Target, a glutaredoxin from unclassified Caudoviricetes (possibly one domain of the protein): MKGNIRIYGIENIATELAHALCDMAGVTPVKLLLNEHFKEETAIAIVDANYHETGYPIIFCGSKYLGGVDELRELLKNKC

Starting nanobody, numbered sequentially along the chain: EVQLVESGGGLVQPGGSLRLSCAASGYPISFDPTGWYRQAPGKGREFVAAISSGGITGYADSVKGRFTISRDNSKNTVYLQMNSLRAEDTAVYYCAADIKNIRNHNYWGQGTQVTVSS

Predicted structure:
Amino acid sequence: MKGNIRIYGIENIATELAHALCDMAGVTPVKLLLNEHFKEETAIAIVDANYHETGYPIIFCGSKYLGGVDELRELLKNKC
Amino acid sequence: EVQLVESGGGLVQPGGSLRLSCAASGYPISFDPTGWYRQAPGKGREFVAAISSGGITGYADSVKGRFTISRDNSKNTVYLQMNSLRAEDTAVYYCAADIKNIRNHNYWGQGTQVTVSS
């Protein structure tokens, strides 16, 4: 199975939860951290491009914007 | 004015149990993810457990199977049930909650000390 999950995150609860869900499912996401791997301008552009006002984490499967932790959990149930 | 107040810490023997509480005021706890971090002396902060607004839970590997996070929306409170405690669980435990929009970070409580010692 391709490991196409990308997580744009910060130091917050929701990002940690997204990482933990991937670990539980045996999936290794690409973990991107604000100011280490991307800048806030990038995150704002992603959110604006997807007509969404969600905060971190910002989660993709391949080119598909999933949203946040709830959408990630649903994806992992189907892919695991 | 958002406040998070931890309670339930204390001194316990190895193998024992504690239940931590995180009472929120000024904000419905169910709106955003809430969780626990801990920090032992001389170490960095470590994620422990989290519960999402939708009730999805996650745990650090070091506590899986021993700790359980839960939420009581009617009391605006999140709990951490800690069982089978070990010396390495000794730390100050902080409740934290994510607060809305892309720029916000966690709100933090003052912390509650958990000491596991013979």

All structures and binding outcomes described here were computed, not measured.

## Design 1: D98N/H105K

With D98N/H105K, predicted affinity stayed about level with the parent, the starting nanobody. In CDR3, Asp98 had packed against target Asn12 and Ile13 and hydrogen-bonded to the backbone of Ile13 and Ala14. Asn98 kept all of this and added a hydrogen bond to Asn12, suggesting that the site did not require a negative charge. Lys105 only grazed target Ile10, while other binder contacts with Ile13 were reshuffled. Neither change was kept.

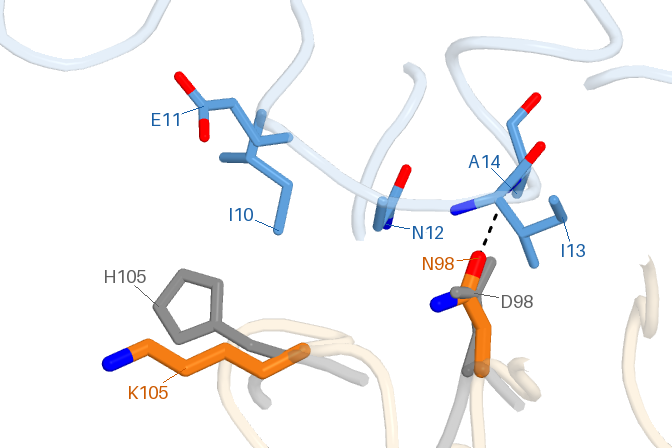
D98N/H105K beside target Ile10 through Ala14, with old side chains in gray, new ones in orange and target residues in blue. Each close-up shows one of several predicted models, with close polar atoms joined by dashes; a bond that most other predictions lack is treated as absent in the text.

## Design 2: A50L/D98L

Predicted affinity went down for A50L/D98L, and no reliable pose emerged. Ala50 in CDR2 had rested on target Leu17, where leucine would need more room. At binder position 98, leucine offered no side-chain hydrogen bonds to the target backbone. Either could explain the loss, and the parent was retained.

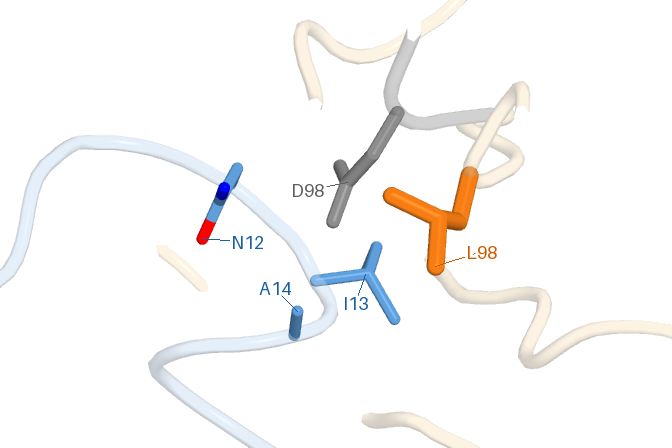
D98L with target Asn12, Ile13 and Ala14.

## Design 3: A96S/H105N

The A96S/H105N variant was predicted to bind about as well as the parent. In CDR3, Ser96 packed against target Ile13 as alanine had, so a small hydroxyl appeared tolerable there. Neither histidine nor asparagine at binder position 105 made a lasting contact. The changes were not carried forward.

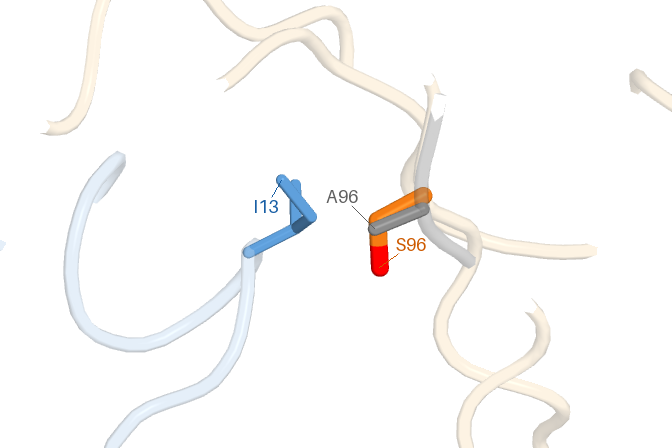
A96S next to target Ile13.

## Design 4: G58R/R103K

G58R/R103K left the binder far less sticky toward the target in the prediction, with no dependable pose. Gly58 in CDR2 had lain just within reach of Leu17 and Ala20 on a target helix, where arginine may have been too bulky. Arg103 in CDR3 had formed a salt bridge with target Glu40. Lysine preserved that positive charge, making position 58 the likelier cause, though the pair was not separated. Both were dropped.

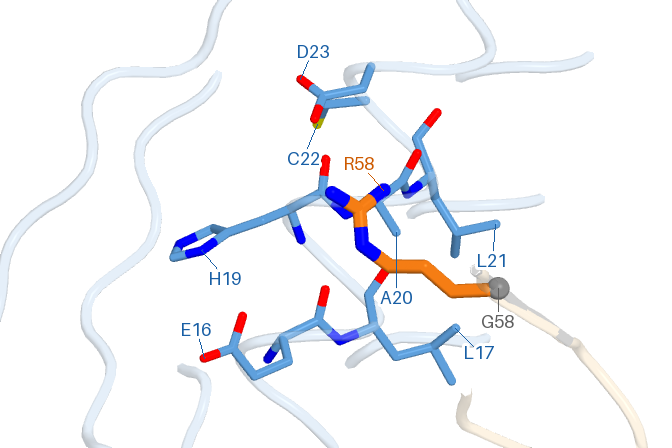
G58R laid onto the parent's pose, beside target Glu16, Leu17 and His19 through Asp23.

## Design 5: A50L/T57I

A50L/T57I made the binder hold the target less tightly in the model. The pose shifted: Leu50 reached target Glu16 as well as Leu17, while Ile57 lost the faint contacts that this CDR2 threonine had made with target Leu17 and Leu21. Binder Pro33, Tyr37 and Ile56 lost contact with target Ala14, Glu16 and Asp70, respectively, although new contacts formed elsewhere. As both A50L designs had fallen behind, the larger residue plausibly displaced the binder. The parent stayed.

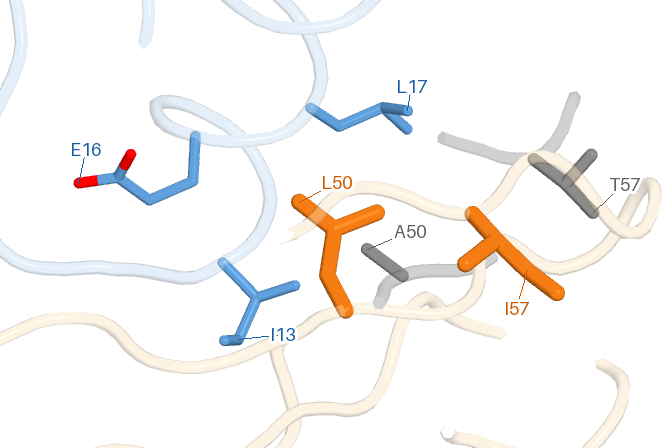
A50L/T57I with target Ile13, Glu16 and Leu17.

## Design 6: I56T/I102L

Carrying I56T/I102L, the nanobody was predicted to be a stronger binder than the parent. Ile56 in CDR2 had packed against target Leu21, Val69, Asp70 and Arg73, a patch that is partly nonpolar and partly charged. Thr56 kept Leu21 and Arg73 and hydrogen-bonded to Asp70, as did nearby binder Ser52. Threonine probably suited this patch by offering both a methyl group and a hydroxyl.

In CDR3, Leu102 stayed against the target loop at Gly55 and Tyr56 but lacked isoleucine's contact with Ala43. The gain could not be assigned to either change alone, and the pair became the new parent.

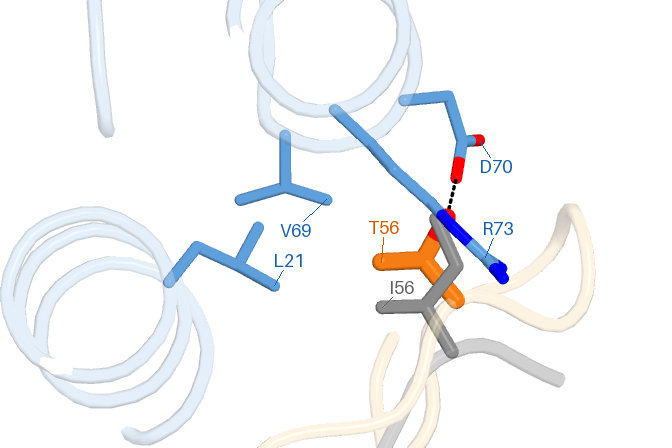
I56T among target Leu21, Val69, Asp70 and Arg73.

## Design 7: G35R/N106R

For G35R/N106R, computed affinity fell far below the parent's, and the binder could not be placed with confidence. Gly35 in CDR1 had skimmed target Ile13, and Asn106 in CDR3 had packed against target Asn12. Long, charged side chains may have crowded this turn into the target's helix from either position. Neither was retained.

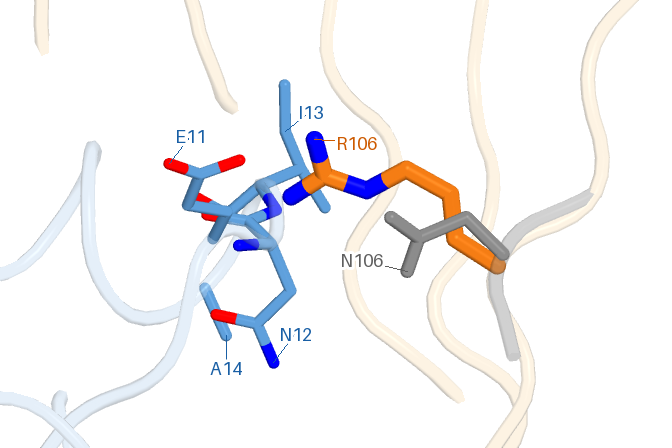
N106R superimposed on the parent's pose, near target Glu11 through Ala14.

## Design 8: T56V/G58S

Predicted affinity dropped sharply for T56V/G58S, which gave no trustworthy pose. Valine resembles threonine in shape but could not supply its hydrogen bond to target Asp70. Serine added a side chain where Gly58 had lain close to target Leu17, Ala20 and Met24. The starting design had bound in the model with nonpolar Ile56, so the lost hydroxyl may not have been the whole explanation, and crowding at 58 was again plausible. The parent was unchanged.

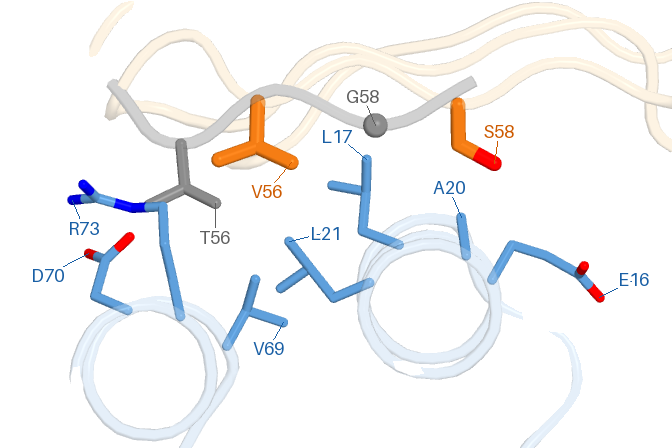
T56V/G58S with target Leu17, Ala20, Leu21, Val69, Asp70 and Arg73.

## Design 9: A50I/N106L

Set against the parent, A50I/N106L was a much weaker predicted binder, without a credible pose. Ala50 had fitted against target Ile13 and Leu17, and branched isoleucine probably overfilled that space, consistent with the leucine designs. Leu106 also put a nonpolar group where asparagine had met the target's polar Asn12. Both changes were discarded.

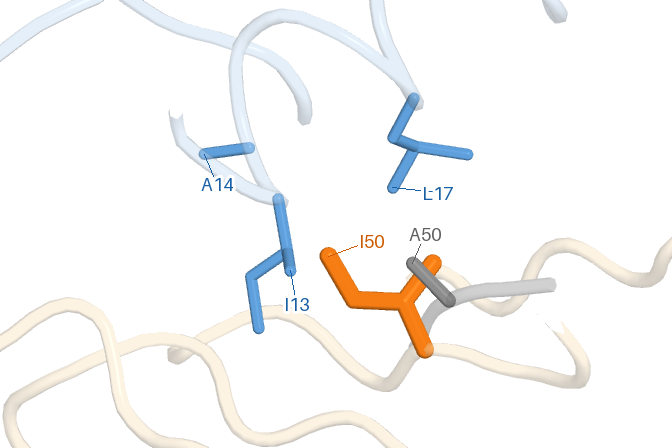
A50I facing target Ile13, Ala14 and Leu17.

## Design 10: P33T/S52T

P33T/S52T rendered the binder stickier toward the target in the prediction. In CDR1, Pro33 had packed only against target Ala14 in the parent, whereas Thr33 covered Ile13 too. In CDR2, Thr52 kept serine's hydrogen bond to target Asp70 and added packing against Val69, presumably through its extra methyl group.

Framework Phe47 also gained contact with target Leu17 and Ala20, and binder Thr56 with target Val69. The two modest changes seemed to seat the binder more snugly, though their separate shares were unknown. This design became the parent.

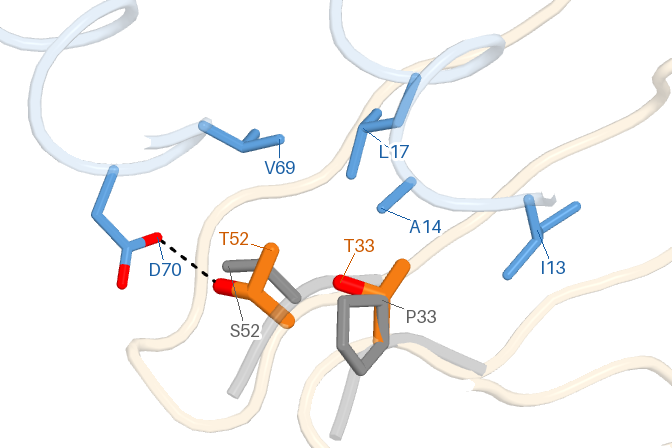
P33T/S52T with target Ile13, Ala14, Leu17, Val69 and Asp70.

## Design 11: R103G/N104G

With R103G/N104G, the binder was expected to stick about as before. In this parent, Arg103 had no persistent target contact and Asn104 only brushed target Ile10, so there was little to lose from these CDR3 side chains. The backbone of Gly104 hydrogen-bonded to target Asn12. Binder Asn106 moved its hydrogen bond from the backbone of target Glu11 to that of Ile13, and binder Asp98 lost its bond to target Ala14. The exchanges apparently balanced, and the parent was kept.

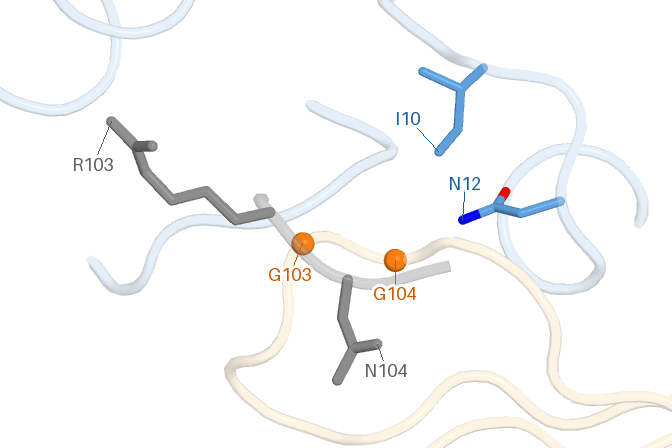
R103G/N104G near target Ile10 and Asn12, with the parent laid onto the new pose.

## Design 12: N101R/H105K

Carrying N101R/H105K, the nanobody was a weaker binder than the parent in the model. Asn101 in CDR3 had lightly touched target Thr54 and Gly55, but neither new side chain made a stable contact. Binder Leu102 lost target Ala43 and Val47, and binder Asp98 lost its bond to the target's Ala14 backbone. Since H105K had appeared in a level design, N101R was the likelier cause, perhaps by unsettling the loop. Neither change was adopted.

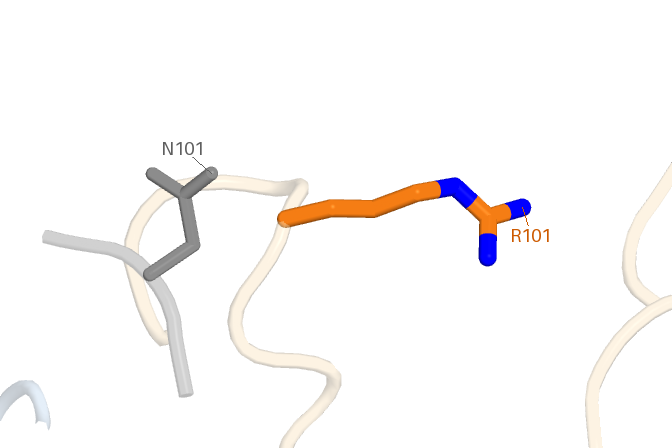
N101R with the parent laid onto the new pose and no target residue close enough to draw.

## Design 13: G35W/L102Y

For G35W/L102Y, predicted affinity fell steeply, and no convincing pose was found. Tryptophan, like arginine earlier, may have had no room at binder position 35 beside target Ile13. Leu102 had nestled among target Ala43, Val47, Gly55 and Tyr56, a largely nonpolar site that might not accept tyrosine's longer, hydroxyl-tipped ring. The two effects could not be told apart, and the parent remained.

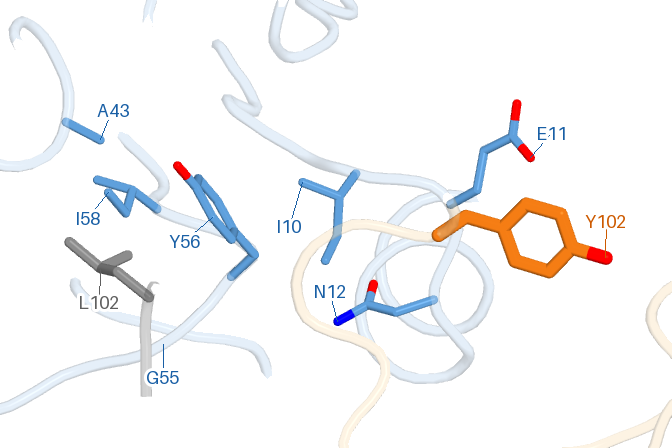
L102Y overlaid on the parent's pose, with target residues including Asn12, Ala43, Gly55, Tyr56 and Ile58.

## Design 14: T33S/A96R

Predicted affinity went down greatly for T33S/A96R. Ser33, lacking threonine's methyl group, kept target Ile13 but lost Ala14. Arg96 packed against Ile13, which alanine had only just reached in this parent. Meanwhile, framework Tyr37 lost target Glu16, and framework Phe47 lost target Ile13 and Leu17. The arginine may have propped the binder away from the helix, gaining a local contact at its neighbors' expense. The pair was not kept.

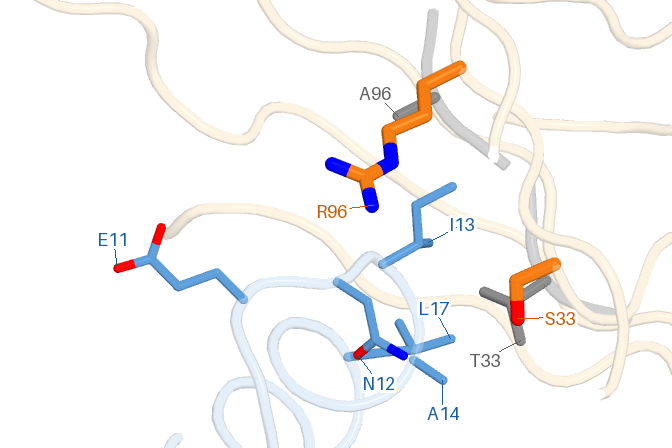
T33S/A96R beside target Glu11 through Ala14 and Leu17.

## Design 15: D98H/R103G

The D98H/R103G variant was roughly equivalent to the parent in predicted binding. His98 kept aspartate's hydrogen bond to target Asn12, exchanged the backbone bond to Ala14 for one to Tyr56, and packed against Asn12, Ala14 and Gly55. As with asparagine, a polar replacement found partners at this site. Binder position 103 made no consistent contact before or after. The parent was retained.

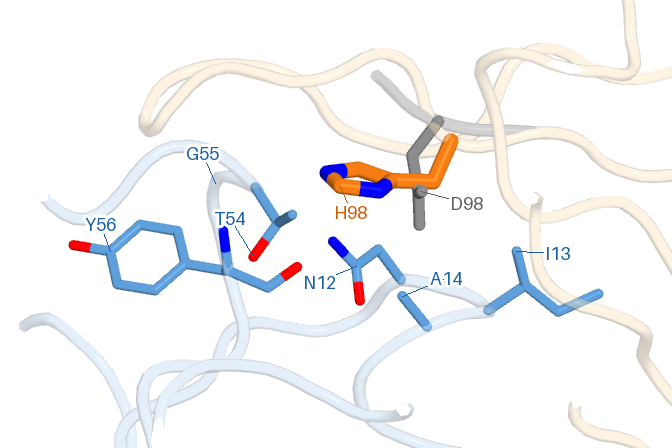
D98H between target Asn12 through Ala14 and Thr54 through Tyr56.

## Design 16: I51R/T57W

I51R/T57W made the binder no more or less sticky in the prediction. Both CDR2 positions remained marginal, with 51 grazing target Leu17 and 57 grazing target Leu17 and Leu21. That such large replacements altered so little suggested that these side chains pointed mostly away from the target. They were not carried forward.

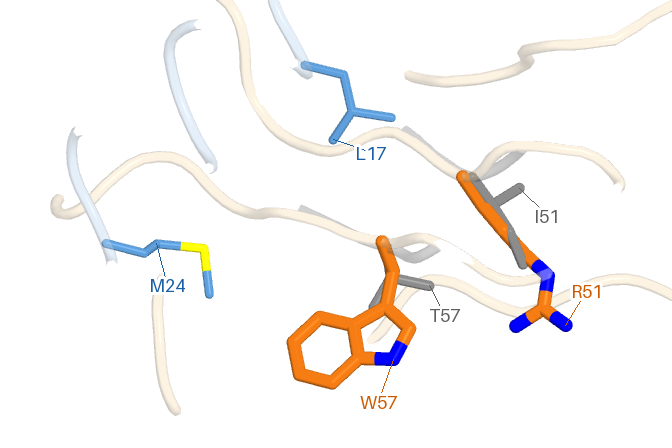
I51R/T57W near target Leu17 and Met24.

## Design 17: T33W/A96M

T33W/A96M made the binder's modelled hold on the target far weaker, leaving no reliable pose. Thr33 had packed against target Ile13 and Ala14, and Ala96 had sat at the edge of Ile13. Both replacements added bulk around the same target residue, so crowding was a reasonable explanation, although either could have been responsible. The parent stood.

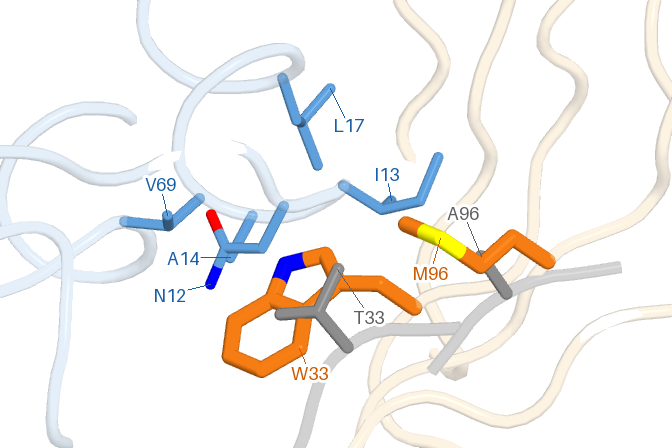
T33W/A96M with target Asn12, Ile13, Ala14, Leu17 and Val69.

## Overall best design

Design 10, carrying P33T/S52T/I56T/I102L, was predicted to bind far better than the starting nanobody, with moderate confidence in its interface.

Final sequence: EVQLVESGGGLVQPGGSLRLSCAASGYPISFDTTGWYRQAPGKGREFVAAITSGGTTGYADSVKGRFTISRDNSKNTVYLQMNSLRAEDTAVYYCAADIKNLRNHNYWGQGTQVTVSS

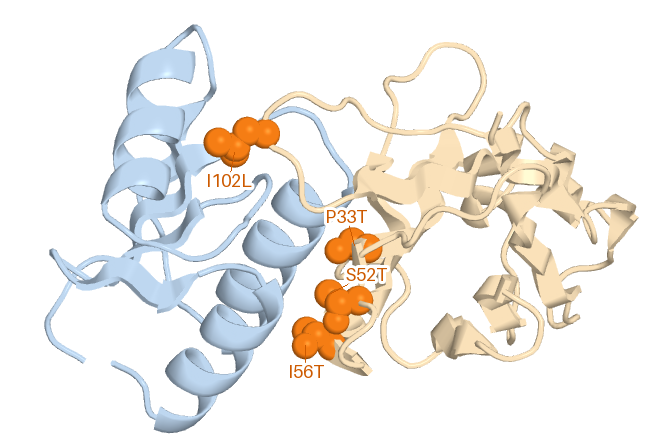
The final complex, with the target in pale blue, the binder in pale orange and side chains that differ from the start as orange spheres.

## What the predictions favor

The predictions favored a close fit along the target helix from Ile13 to Met24. Binder Thr33, Tyr37, Phe47 and Ala50 covered Ile13, Ala14, Glu16, Leu17 and Ala20 between them, and Lys64 reached Met24. Small residues were preferred on this face: glycine at binder positions 35 and 58, alanine at 50, and alanine or serine at 96. Threonine appeared to be a good size at 33.

Around target Val69 and Asp70, the favored arrangement was threonine at binder positions 52 and 56, combining compact packing with hydrogen bonds to the aspartate. In CDR3, leucine at 102 suited the site formed by target Ala43, Val47, Gly55 and Tyr56. Position 98 accepted aspartate, asparagine or histidine near target Asn12, and asparagine was the preferred residue at 106. Binder positions 51, 57 and 103 to 105 contributed little in the best design.

Because the changes came in pairs, these preferences are inferences. The predictions argued mainly against adding bulk at binder positions 33, 35, 50, 58 and 96, and more tentatively against arginine at 101, tyrosine at 102, or nonpolar replacements at 56, 98 and 106.